Side-chain replacements in a minibinder against Cmr5

The target is the type III-B CRISPR module-associated protein Cmr5 from Bacteroidaceae.

Target sequence: MKIKNEYIQKAVEALTQSAIVVNEGYNSVFKGYISGLGASIIQAGLLPSVILYENSPSSRDDKGKVIDAIVYMLVHQFQYTGLKDTSLSNYIISEHLNGNEYKLLLDINEALVAIKLALRMFNSQED

Starting binder, a 65-residue miniprotein: MDIEKAAKEVLDDFVKNNPDYDYEEAKQAAAKFVQDQKEKGNPLSDDEAHELLLVFFFLFLELID

In silico complex, binder last:
């Protein structure tokens, strides 16, 4: 699998800042959450899927942390500086109105690819 | 056109031709399909192209694991 090296390094930061990775490890449920998000986007579309994940119950290992990692990548690698002031779901609505939803969809996908690859650098818990 | 089926076929062909699963090549493969359909006289609507890319890239994400 080939992706730009700087995206992997930024994804390592995203995993740490979102608290998916703590002390060089992560709960294996996050692999399932990322796969589940991808399947949900195919089935229900981007916005419903992001809303579902953003509004999951807060816990140590909640689905909302996947959205936090995506937002980190979008802000710090893809330069979506407007995301600093709003939720990803609200930002998707705004980008749809501006005709940019296609580019955003691709950038979210590339962020998730980088995040999945970066997870391989850390210890999966409960393996 | 059955866009979901077309996306799966384009991805399958991409995987056969790109053993490294290069992400930039994946973008080019998807864009090439859209352009090829236009050149054949079967241009995809904006909604069809969006669905193609959505299905293609989120199935591509699944290949990583």
């Amino acid at each position: 699998m080939k992706i730009k090296n700087e995206y992997i390094q930024k994804a390592v930061e995203a995993l740490t800042q979102s608290a998916i990775v703590v002390n060089e490890g992560y709960n294996s449920v996050f692999k399932g959450y990322i796969s589940g998000l991808g399947a949900s986007i195919i089935q229900a579309g981007l916005l419903p899927s992001v809303i579902l994940y953003e509004n999951s119950p807060s816990s140590r290992d909640d689905k909302g942390k996947v959205i936090d990692a995506i937002v980190y990548m979008l802000v710090h690698q893809f330069q979506y500086t407007g995301l600093k002031d709003t939720s990803l779901s609200n930002y998707i609505i705004s980008e749809h109105l501006n005709g940019n939803e296609y580019k955003l969809l691709l950038d979210i996908n590339e962020a998730l690819v980088a995040i999945k690859l970066a997870l391989r650098m850390f210890n999966s818990q409960e393996d | 056109m059955d866009i979901e089926k077309a996306a799966k076929e384009v991805l399958d062909d991409f995987v056969k031709n790109n053993p490294d699963y290069d992400y930039e090549e994946a973008k080019q493969a998807a864009a090439k399909f859209v352009q090829d359909q236009k050149e054949k006289g079967n241009p995809l609507s904006d909604d069809e192209a969006h669905e193609l890319l959505l299905v293609f890239f989120f199935l591509f994400l699944e290949l990583i694991d």

All structures here are computed, and every effect on binding is a prediction drawn from them rather than a measurement.

1. The Y23K mutant is predicted to be a far weaker binder than the starting design, which remains the current lead. Y23, in the binder's second helix, rests against target E110 and V113 and forms hydrogen bonds to N109 and the backbones of K2, L106 and E110. With lysine, the complex cannot be modelled reliably. A flexible, charged chain is probably a poor substitute for a ring that both covers surface and positions a hydroxyl group.

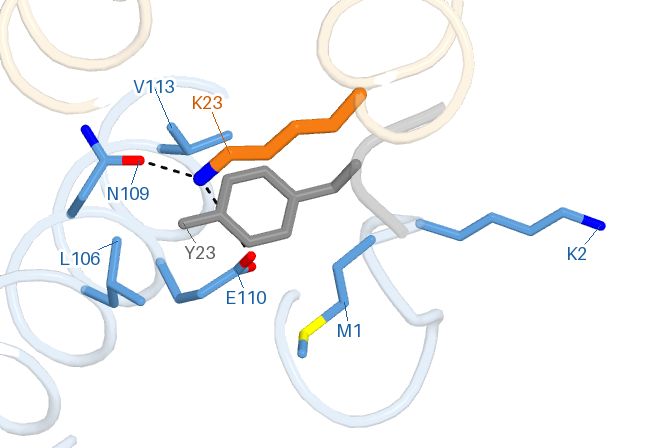
Y23K beside target M1, K2, L106, N109, E110 and V113, with the old side chain in gray, the new one in orange and target residues in blue. Dashes in these pictures mark polar contacts in a single prediction; the discussion ignores those that don't recur across predictions.

2. The F57L mutant looks like a better binder in the prediction and becomes the current lead. In the third helix, F57 lies against target L106 and N109, whereas leucine retains only the backbone hydrogen bond to N109. Its binder neighbours L53 and L54 now reach target L106 and Y102, respectively, and Y23 gains M1, although D20 loses two contacts and K27 its salt bridge to target E110. The smaller side chain may let the helix settle differently, spreading contact among several residues.

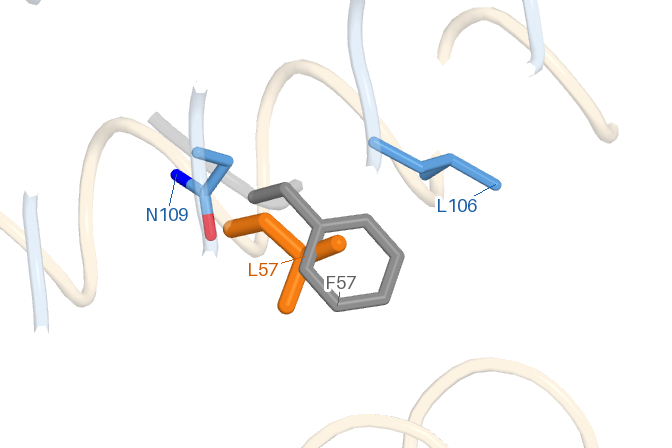
F57L with target L106 and N109.

3. With L59M, predicted binding holds roughly steady, and the current lead is unchanged. L59, in the third helix, leans on target I42, while methionine finds no lasting partner. That hydrophobic contact appears to contribute little.

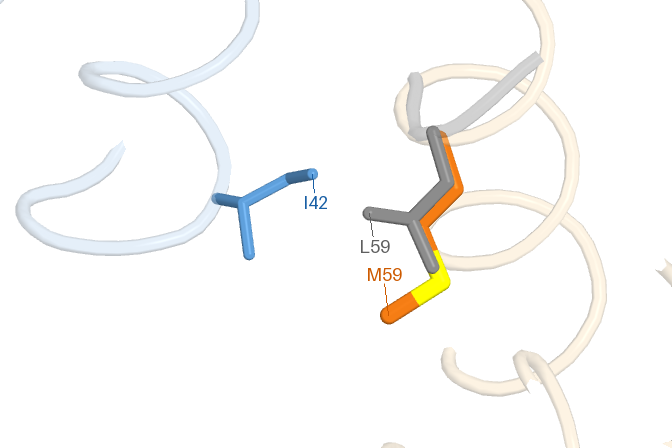
L59M with target I42.

4. The K27Q mutant is computed to be a far weaker binder than the current lead and is dropped. K27, in the second helix, only grazes target E110 at this stage, and glutamine instead grazes L106. Binder E24 moves away from E110, and L54 loses target Y102. These small shifts hardly explain so large an effect, though removing a positive charge near two glutamates may contribute.

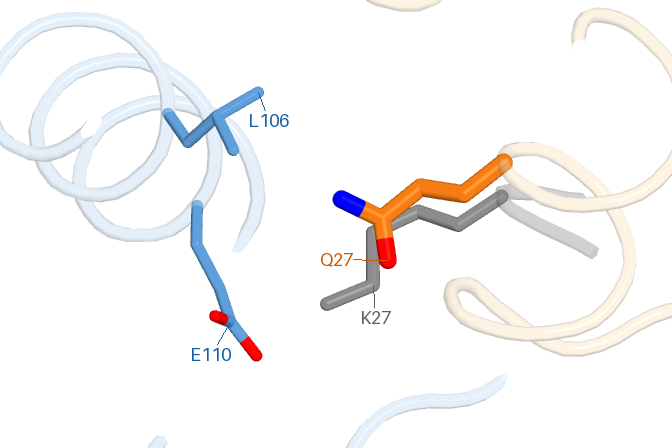
K27Q with target L106 and E110.

5. The L53K, D65P mutant looks like a better binder in the model, and both replacements enter the current lead. In the third helix, L53 gives up its contact with target L106 as lysine just reaches Y102. At the binder's C-terminus, aspartate skims target K31 and R120, and proline skims K116 and R120. Around target M1, binder D20 regains a backbone hydrogen bond and I64 makes contact, while Y23 and F60 withdraw; F58 also loses target G38. The contacts offer no clear reason for the gain, and neither replacement can be credited alone.

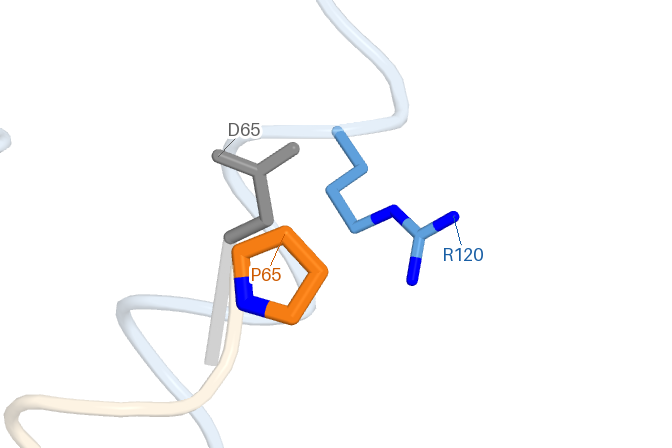
D65P with target R120.

6. With L61D, predicted binding deteriorates sharply, so the current lead keeps its leucine. L61, late in the third helix, nestles among target I34, L112 and V113, and its backbone forms a hydrogen bond to K116. The aspartate mutant yields no dependable arrangement of the complex. The likely cause is the cost of stripping water from a carboxylate and placing it among nonpolar side chains.

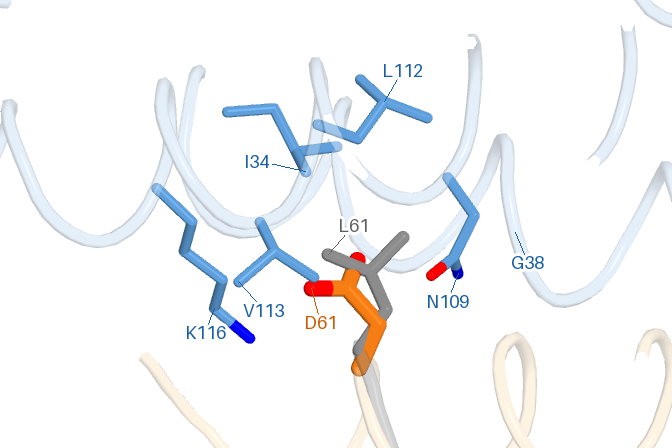
L61D, laid onto the earlier design's pose, with target I34, G38, N109, L112, V113 and K116.

7. The K27R, L54F mutant is predicted to be a much weaker binder than the current lead and is set aside. Arginine turns the faint contact with target E110 into a salt bridge. In the third helix, however, L54 spans target Y102, L105 and L106, and phenylalanine keeps only L105. Binder D22 also loses target K2, and L61 loses I34. A ring too bulky for the site is a plausible explanation, but the two replacements are not tested apart.

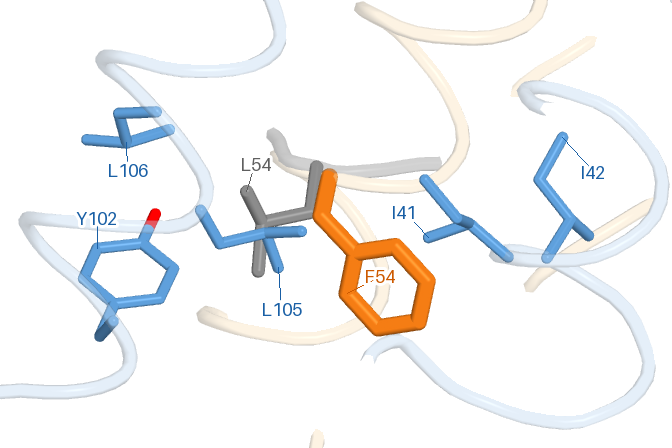
L54F with target I41, I42, Y102, L105 and L106.

8. The F58I mutant looks like a far worse binder in the prediction, leaving the current lead in place. F58, in the third helix, bridges two target helices, meeting I41 and I42 on one and L105 and N109 on the other. Isoleucine reaches only the first, at G38, I41 and I42. Binder L54 loses target Y102 and L106, and L59 loses I42, while F60 picks up M1. Hydrophobicity alone seems insufficient here, where the reach of the ring probably matters.

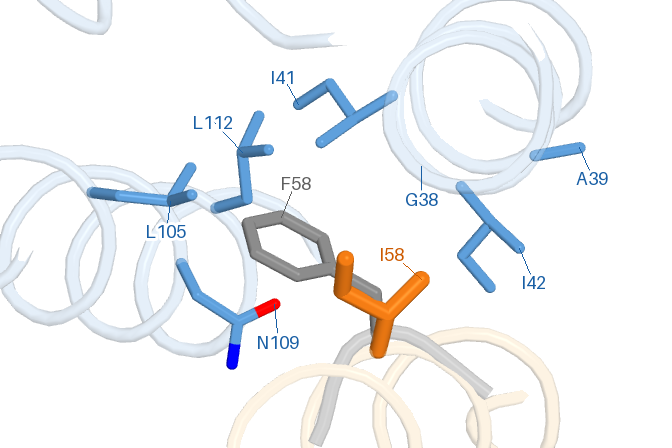
F58I with target G38, A39, I41, I42, L105, N109 and L112.

9. With H50Q and E62I together, predicted binding improves, and this mutant becomes the current lead. Both positions lie in the third helix. Glutamine preserves the histidine's contact with target Y102. E62 offers only a backbone hydrogen bond to target K116, which isoleucine keeps while also covering S35, G38 and A39. Binder F60 gains target V113. Such small target residues leave room for a branched nonpolar group, making I62 the likelier contributor, although its effect is not isolated.

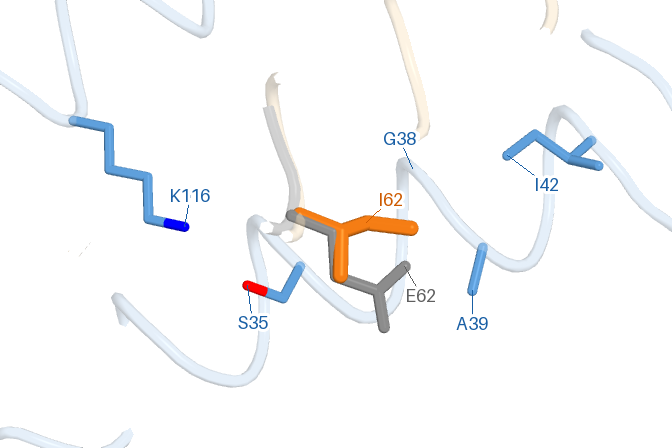
E62I with target S35, G38, A39, I42 and K116.

10. The V55I mutant is predicted to be little different from the current lead in binding and is not retained. Either side chain at this third-helix position merely brushes target I42, so the extra carbon apparently finds nothing useful to fill.

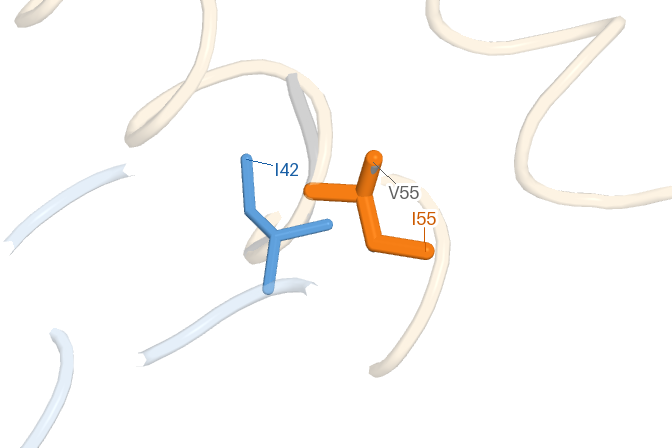
V55I with target I42.

11. The L54I mutant looks like neither a better nor a worse binder in the model, and the current lead keeps L54. Isoleucine maintains all of leucine's contacts with target Y102, L105 and L106. The site seems to tolerate different branching in an aliphatic side chain of the same size.

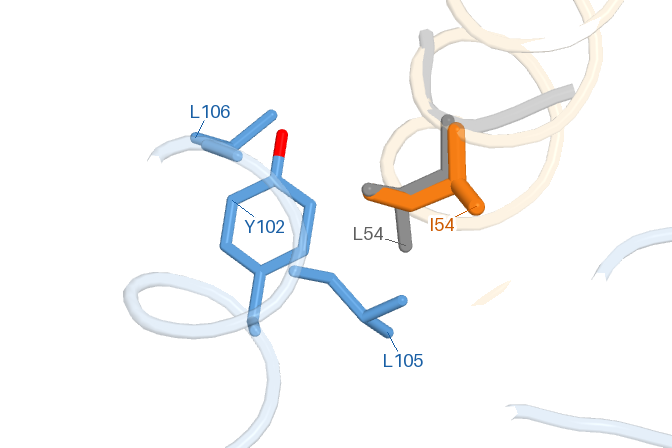
L54I with target Y102, L105 and L106.

12. With S45T, computed binding stays about level, and the current lead stands. This position lies in the loop before the third helix, where neither serine nor threonine engages the target consistently.

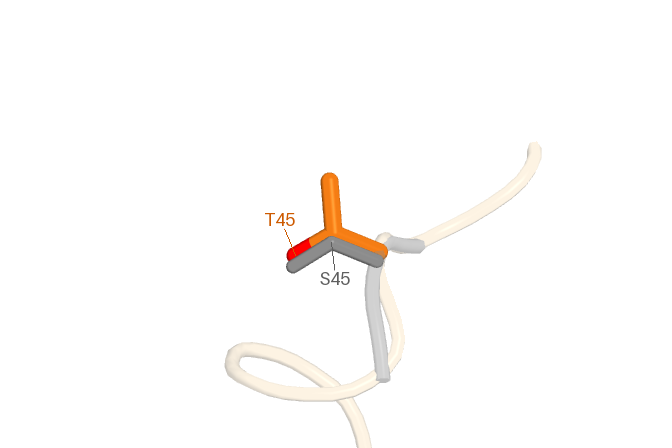
S45T, with no target residue near enough to be drawn.

13. The E4K, Y23H mutant is predicted to be a weaker binder than the current lead and is not adopted. E4, in the first helix, has no regular target partner, and lysine only brushes I42. Histidine preserves the tyrosine's hydrogen bond to target N109 and its contacts with E110 and V113, but loses I3 and the hydrogen bonds to the K2 and E110 backbones. Binder L61 gains target K116, while D20 and Y21 lose their links to M1 and K2. A looser hold on the target's N-terminus may explain the decline, though E4K could share responsibility.

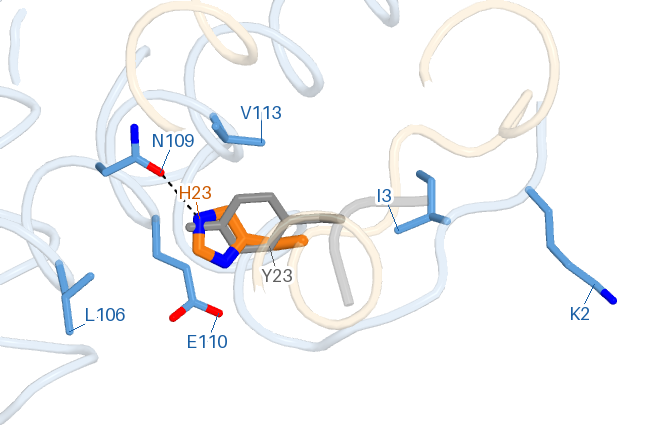
Y23H with target K2, I3, L106, N109, E110 and V113.

14. The Q28E mutant looks about equal to the current lead in predicted binding and is not carried forward. Neither residue at this second-helix position makes sustained contact with the target, which probably explains why the added charge matters so little.

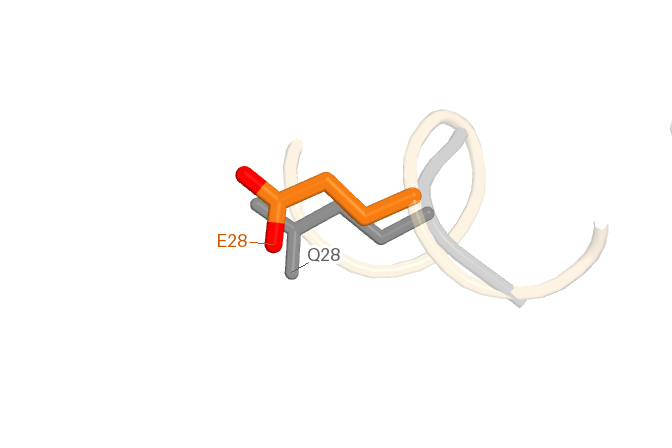
Q28E, with no target residue within drawing range.

15. With Y23H and K53E, predicted binding falls far below that of the current lead, and both replacements are discarded. Histidine sheds the same contacts as in mutant 13; binder Y21 again loses target M1, and L61 again gains K116. K53, which by now lies along target L106, gives way to a glutamate that forms a hydrogen bond to Y102. The steeper decline than in mutant 13 suggests a cost to this charge reversal, but neither mutant tests Y23H alone.

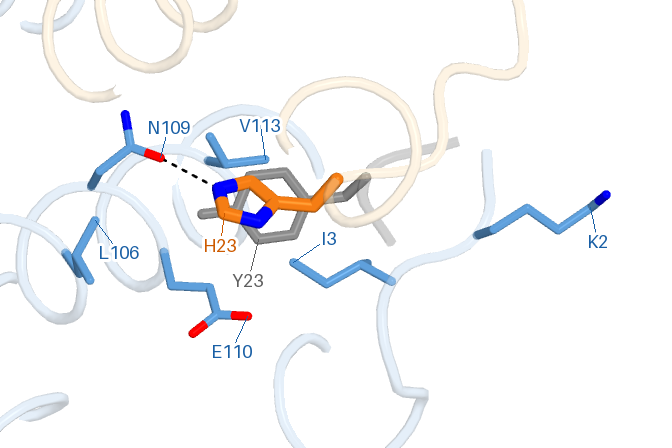
Y23H among target K2, I3, L106, N109, E110 and V113.

16. The E24F, Q50F mutant is computed to be a far weaker binder, so the current lead is retained. In the second helix, phenylalanine removes the like-charge pairing of E24 with target E110 but finds no partner of its own. At position 50, the ring adds target L105 to the existing Y102 contact. Binder L54 loses target Y102 and L106 while gaining I42, and D20 loses its salt bridge to K2. F50 may crowd L54 out of its site, although the share of each replacement is unknown.

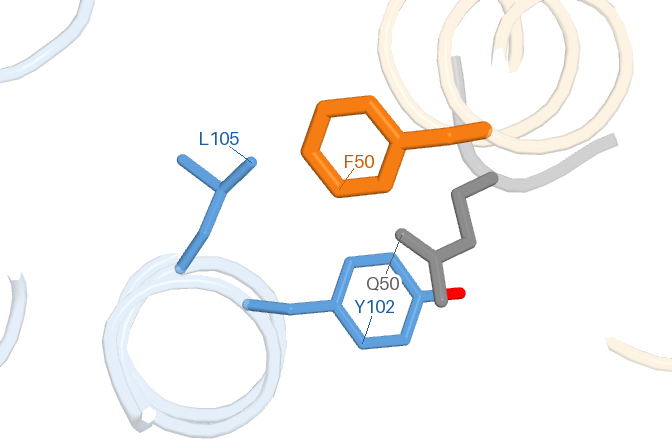
Q50F with target Y102 and L105.

The best design overall is mutant 9, which carries H50Q, L53K, F57L, E62I and D65P. It is predicted to bind far better than the starting design, and its interface is modelled with confidence.

Final sequence: MDIEKAAKEVLDDFVKNNPDYDYEEAKQAAAKFVQDQKEKGNPLSDDEAQELKLVFLFLFLILIP

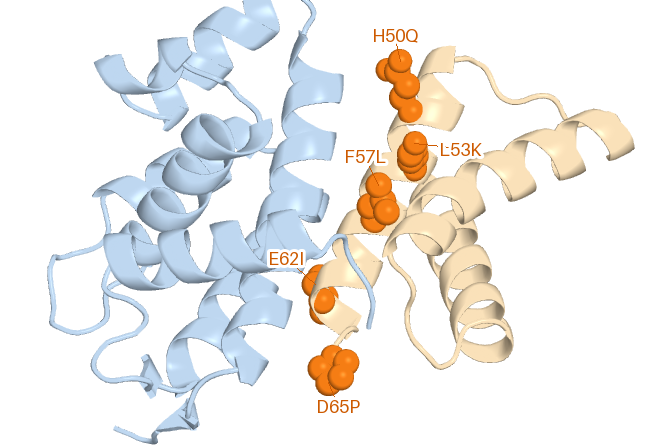
The whole final complex, with the target in pale blue, the binder in pale orange and side chains that differ from the start as orange spheres.

Against Cmr5, the predictions favor a binder helix with well-fitted nonpolar side chains. Position 54 takes leucine or isoleucine against target Y102, L105 and L106. Position 58 favors phenylalanine, reaching from target I41 and I42 to L105 and N109, and position 61 favors leucine among I34, L112 and V113. Leucine is preferred to phenylalanine at 57. Isoleucine at 62, over target S35, G38 and A39, is supported only in combination with Q50, as K53 is with P65.

On the second helix, the predictions favor tyrosine at 23, linking the target's N-terminus to N109, E110 and V113, with binder residues 20 to 22 holding target M1 and K2. They also favor lysine at 27, which forms a salt bridge to target E110 in the final model.

The clearest replacements to avoid are a charged residue in place of Y23 or L61, as with Y23K and L61D, isoleucine at 58 and glutamine at 27. Y23H, K53E and the larger rings at 50 and 54 are suspect, but appear only in double mutants. The modest changes tried at binder positions 28, 45, 55 and 59 leave predicted binding about the same.